Scientist: The target is a TusA family sulfurtransferase from Poseidonia: MAEKKSEVKATHRLDVLGFYCPVPVVKTRQTLHKLTNGDVLEVLADDPETLHDMPLLLNRSQHQLLGIVNENGEIRFTIEVIK

The starting design is a 69-residue minibinder: GPPPGGPTDTDLVMEMSKEDRAFLRDSVIAGDLSKETLEKIRAAMERAVKKRPLLRAAMDEMMRELEDQ

A model of the two together, with the target as the first chain:
Amino acid sequence: MAEKKSEVKATHRLDVLGFYCPVPVVKTRQTLHKLTNGDVLEVLADDPETLHDMPLLLNRSQHQLLGIVNENGEIRFTIEVIK
Amino acid sequence: GPPPGGPTDTDLVMEMSKEDRAFLRDSVIAGDLSKETLEKIRAAMERAVKKRPLLRAAMDEMMRELEDQ
Repeated sequence: MAEKKSEVKATHRLDVLGFYCPVPVVKTRQTLHKLTNGDVLEVLADDPETLHDMPLLLNRSQHQLLGIVNENGEIRFTIEVIK
Repeated sequence: GPPPGGPTDTDLVMEMSKEDRAFLRDSVIAGDLSKETLEKIRAAMERAVKKRPLLRAAMDEMMRELEDQ
């Protein structure tokens, strides 16, 4: 199996490690408001509630959740900003 | 600019009750930040600020960002 190529490069990163619900989703919303169409936001979180909350947040927006990587208690969300 | 080492929005939400935090979360997720909902969020944050007045700056900043549409 060929190694997955990184097709999307993050233009911005939001580090919310160590923060509890609802801070990660609040900060993600705030950050997405500041970004521009075509930006790619990488959010790094370790609160397991984000696995539930982040997709719900993004499903109600125009932005697109490109992927979730959950390894060793750290969760990385990749989001395409669509405005 | 970044806050000058005072309380952050993390400190604010951690002072809020579990019920108030859940209301904030659900409101943000739903995308329903009507005037009525923002007033309820403000009231929830005012309860935390009453316990810890130094949180007011964090509250004002978070409310400003939530009101920005």

Where do they meet?

Colleague: Binder helix 1 lies against the target's loop residues F19 and Y20 and helical residues V23 and K27. Helix 2 covers target C21, P22, V26, R29, D53 and L56, while helix 4 reaches V26 and Q30. All structures and binding outcomes here are model predictions, so experiments might show something different.

Scientist: What does the mutation R25D do in binder helix 2?

Colleague: Predicted binding is reduced. Arginine rests against target C21, P22 and D53. Aspartate keeps the C21 and P22 contacts but brings a negative charge near D53, which probably repels it.

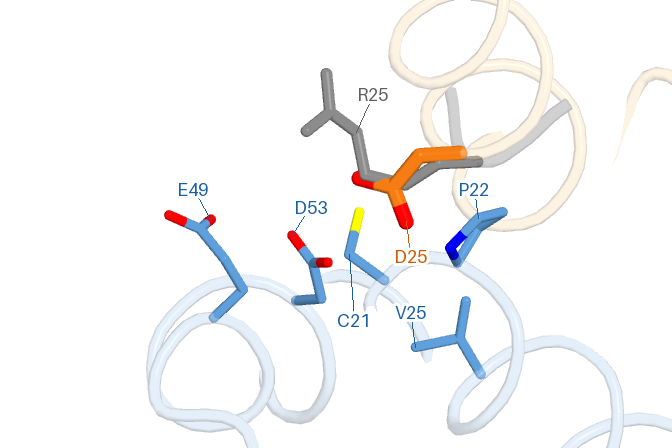
R25D is shown near target C21, P22 and D53, with the old side chain gray, the new one orange and target residues blue. The close-ups each come from a single predicted structure, whose polar contacts are dashed; the discussion ignores those that don't recur across predictions.

Scientist: And the longer acid, R25E?

Colleague: It also comes out behind the start in the prediction. Glutamate reaches the same target residues as arginine, but its charge lies near both E49 and D53. Extra length apparently cannot make an acid suit this acidic patch.

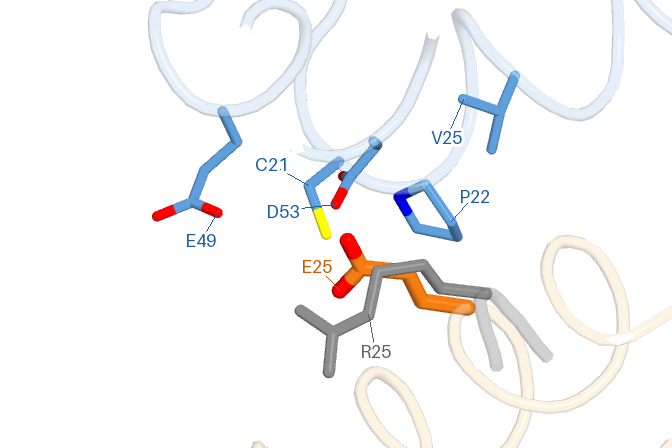
R25E is shown with target C21, P22, E49 and D53.

Scientist: What about D9W, in helix 1?

Colleague: Predicted binding is essentially unchanged, so the starting design stays. Aspartate forms a salt bridge with target K27, whereas tryptophan spreads across V23, V26 and K27. The added nonpolar contact may roughly repay the lost charge pair.

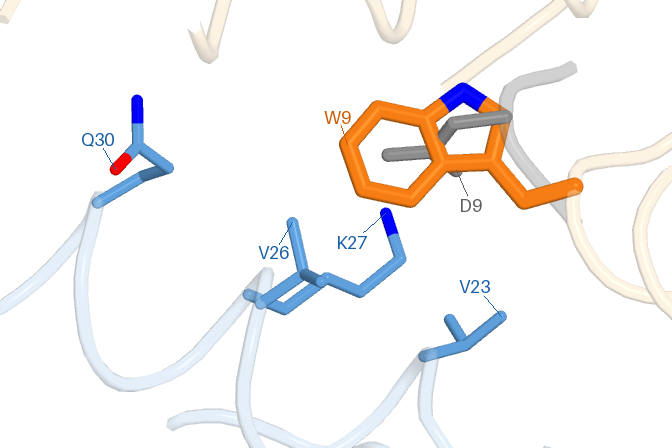
D9W is shown with target V23, V26 and K27.

Scientist: How does R25M fare?

Colleague: Predicted affinity is lower. Methionine retains arginine's partners and adds target V25, although binder I29 loses touch with target D53. Since a neutral replacement falls short too, arginine's positive charge probably matters here.

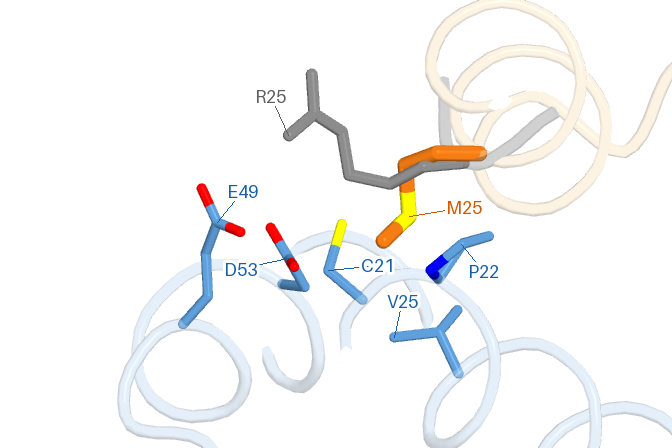
R25M is shown with target C21, P22, V25 and D53.

Scientist: What happens with E65Q, in helix 4?

Colleague: This candidate is about level with the start in the prediction and is not kept. Glutamate lies against target Q30, and glutamine makes a backbone hydrogen bond with that residue. Neither that bond nor removing the charge brings an evident benefit.

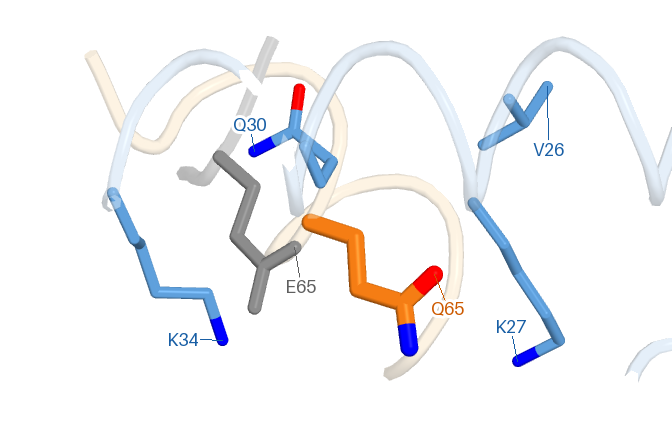
E65Q is shown with target V26, K27 and Q30.

Scientist: And E65M at the same position?

Colleague: Predicted binding is improved, making this the best design so far. Methionine still meets target Q30. Elsewhere, binder T10 gains contact with target Y20 and binder L24 loses target V26, but both shifts also accompany glutamine, so they hardly explain the gain. More likely, a flexible nonpolar side chain suits this face of the target helix.

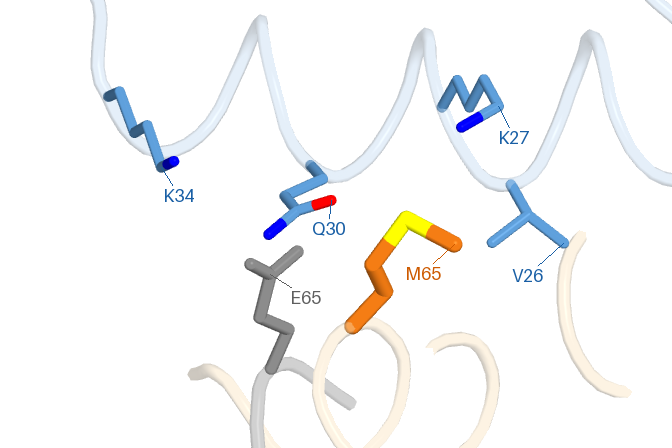
E65M is shown with target V26, K27 and Q30.

Scientist: With M65 carried forward, what does T10N do in helix 1?

Colleague: Predicted affinity is much higher, and the mutation is kept. Threonine simply touches target Y20. Asparagine hydrogen-bonds to the backbone of G18 and Y20 while nestling against F19 and Y20. Its amide seems to have the reach and geometry to satisfy the loop's exposed backbone groups, which could anchor helix 1.

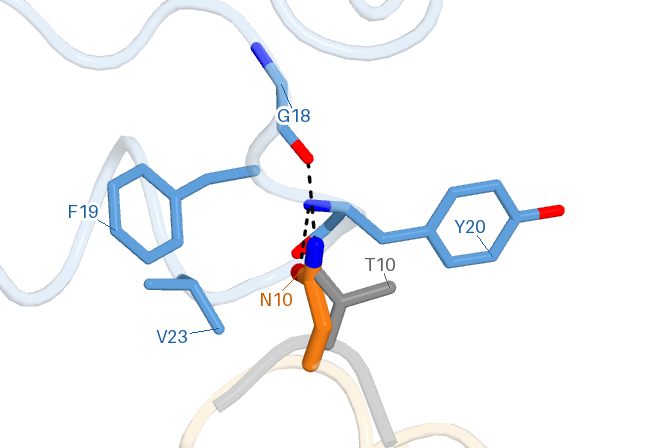
T10N is shown with target G18, F19 and Y20.

Scientist: What comes of adding L24F, in helix 2?

Colleague: Predicted binding stays about the same, so leucine remains. Leucine touches target P22, and the larger ring extends to V26 as well. Binder R21 also gains a hydrogen bond to the target's C21 backbone, and binder M62 meets V26. The contacts don't explain why these additions bring no gain.

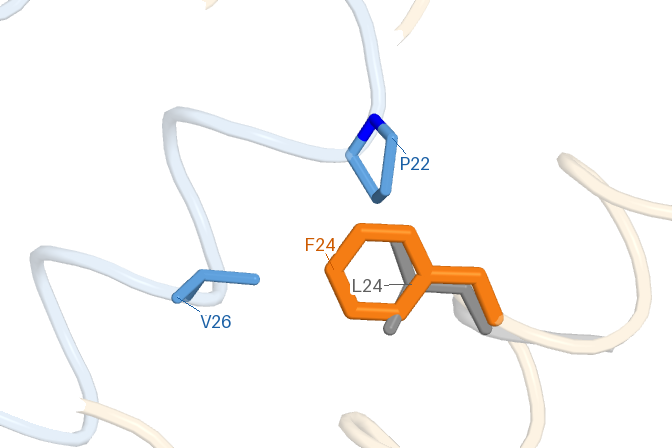
L24F is shown with target P22 and V26.

Scientist: Back in helix 1, how does D9L compare?

Colleague: It comes out ahead in the prediction and joins N10 and M65 in the best design so far. Aspartate at this stage touches target F19 and V23 and pairs with K27. Leucine gives up the salt bridge but keeps those nonpolar neighbors, which it plausibly suits better. Tryptophan's neutral result, on an earlier design, hints that shape matters too. Changes elsewhere may contribute: binder R21 bonds to the target's C21 backbone, binder M62 meets target V26, and binder D68 pairs with target K34.

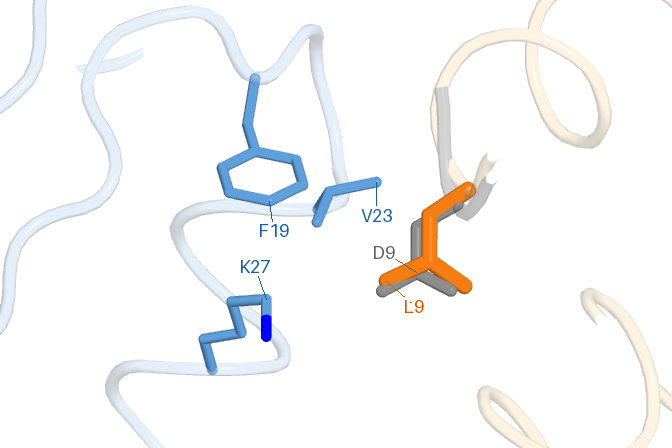
D9L is shown with target F19, V23 and K27.

Scientist: What about L33E, in the loop after helix 2?

Colleague: There is no real change in predicted affinity, and it is not adopted. Leucine leans on target R29. Glutamate keeps that contact, adding a salt bridge to R29 and a hydrogen bond to H33. The cost of taking water away from these polar groups may cancel the benefit.

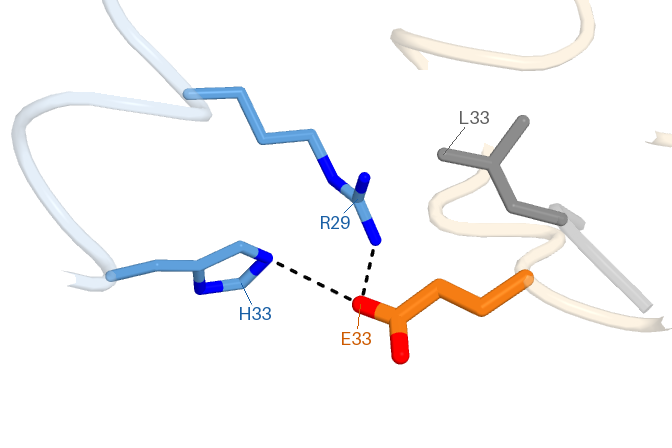
L33E is shown with target R29 and H33.

Scientist: And if position 9 changes again, with L9K?

Colleague: Predicted binding is reduced, so leucine stays. Lysine keeps target V23 but loses F19 and places a positive charge near K27. Binder D68 also loses its salt bridge to target K34. Repulsion and poorer nonpolar coverage are both plausible causes.

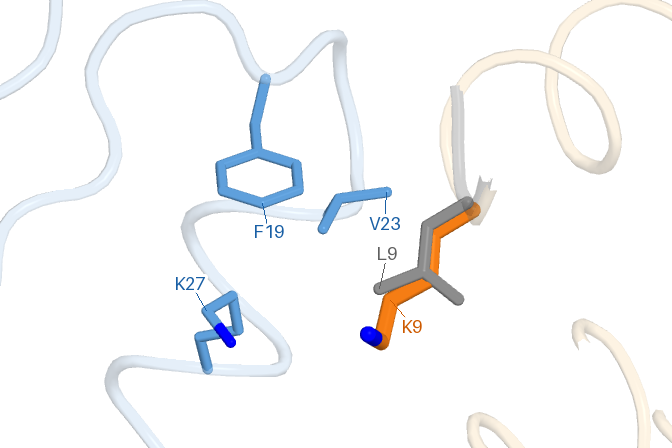
L9K is shown with target F19, V23 and K27.

Scientist: What does E61A do in helix 4?

Colleague: It leaves predicted binding about where it is and is not kept. Glutamate only grazes target K27, and alanine has no consistent partner, so this position appears to contribute little.

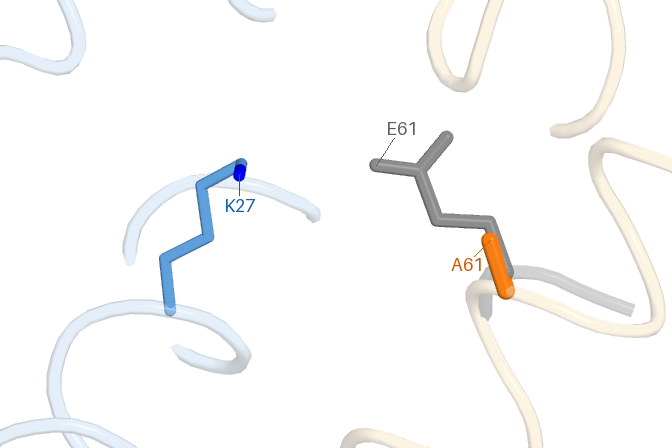
E61A is shown with target K27.

Scientist: How about R21F, in helix 2?

Colleague: That candidate falls behind the best design so far in the prediction. The ring sits against target C21 and P22 but cannot reproduce arginine's hydrogen bond to the C21 backbone. Binder V13, R25 and V28 also lose contact with target V23, D53 and R29, respectively, suggesting a wider disturbance of the fit.

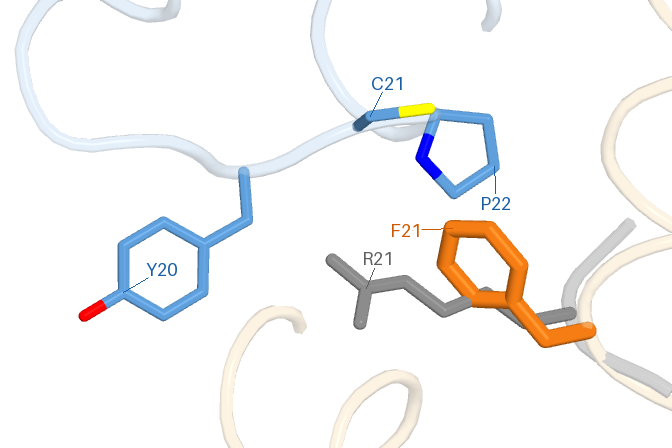
R21F is shown with target Y20, C21 and P22.

Scientist: Further along that helix, what does A30L give?

Colleague: Predicted affinity is much the same, and alanine stays. Either side chain merely brushes target R60, so the added bulk seems to find nothing to fill. Binder V28 loses contact with target R29, without evident cost.

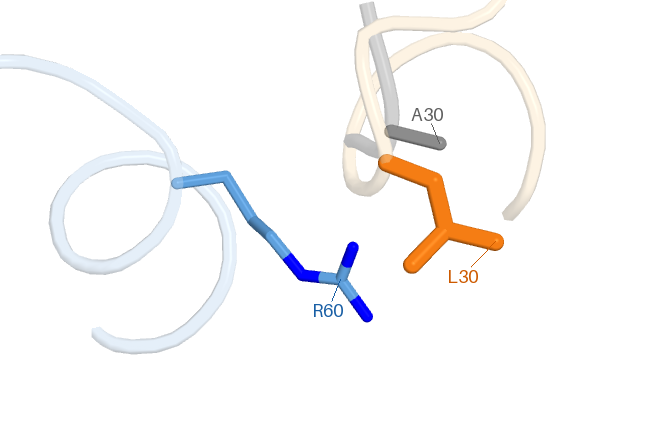
A30L is shown with target R60.

Scientist: And G31I, in the adjoining loop?

Colleague: Predicted binding is sharply reduced. Glycine has no stable target contact, whereas isoleucine lies against target R29 and makes a backbone hydrogen bond with it. Binder R25 even gains a salt bridge to target D53. However, binder L9 trades target F19 for V26, and binder N10 gains V23 but loses its G18 hydrogen bond and its packing against Y20. Glycine may permit a turn that a branched residue resists, with effects reaching helix 1.

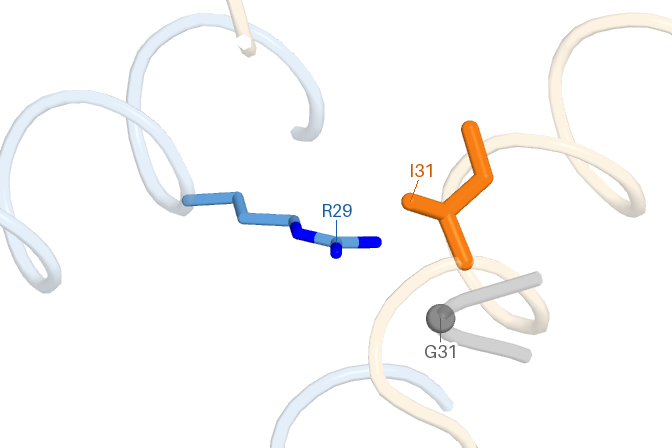
G31I is shown with target R29.

Scientist: What happens with I29P, in helix 2?

Colleague: Predicted affinity is far lower. Isoleucine spans target D53 and L56. Proline keeps D53 and gains a backbone hydrogen bond with target R29, but loses L56, and the salt bridge from binder D68 to target K34 disappears. Proline lacks the backbone amide hydrogen that a helix uses, so distortion probably compounds the lost hydrophobic contact.

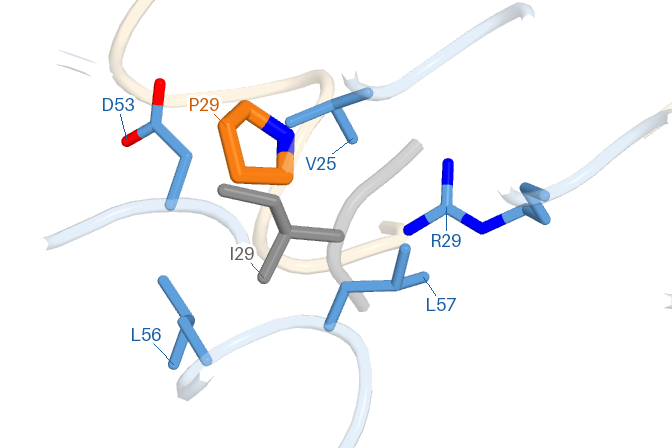
I29P is shown with target R29, D53 and L56.

Scientist: Which design is best overall?

Colleague: The one carrying D9L, T10N and E65M, which has a confidently modelled interface and comes out far ahead of the start in the prediction: GPPPGGPTLNDLVMEMSKEDRAFLRDSVIAGDLSKETLEKIRAAMERAVKKRPLLRAAMDEMMRMLEDQ

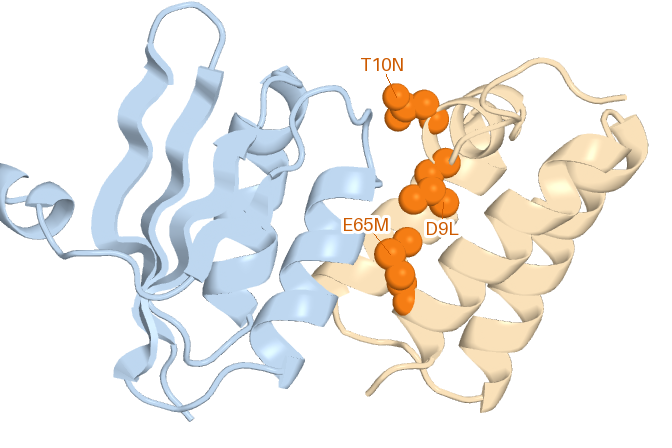
The whole final complex is shown with the target pale blue, the binder pale orange and the side chains changed by D9L, T10N and E65M as orange spheres.

Scientist: So what does this target want from a binder?

Colleague: The predictions favor asparagine at binder position 10, bonding to the target's G18 and Y20 backbone, with leucine at 9 covering target F19 and V23. They favor methionine at 65, which in the final design lies along target V26, K27 and Q30. In helix 2, they favor keeping R21 for the target's C21 backbone, a positive R25 beside target D53, and a helix-compatible hydrophobic residue such as I29 against target L56, with glycine at 31 in the following loop.

They disfavor acids or methionine at binder position 25, lysine at 9, phenylalanine at 21, proline at 29 and isoleucine at 31. The mutations tried at 24, 30, 33 and 61 make little difference to predicted binding, even where they add contacts.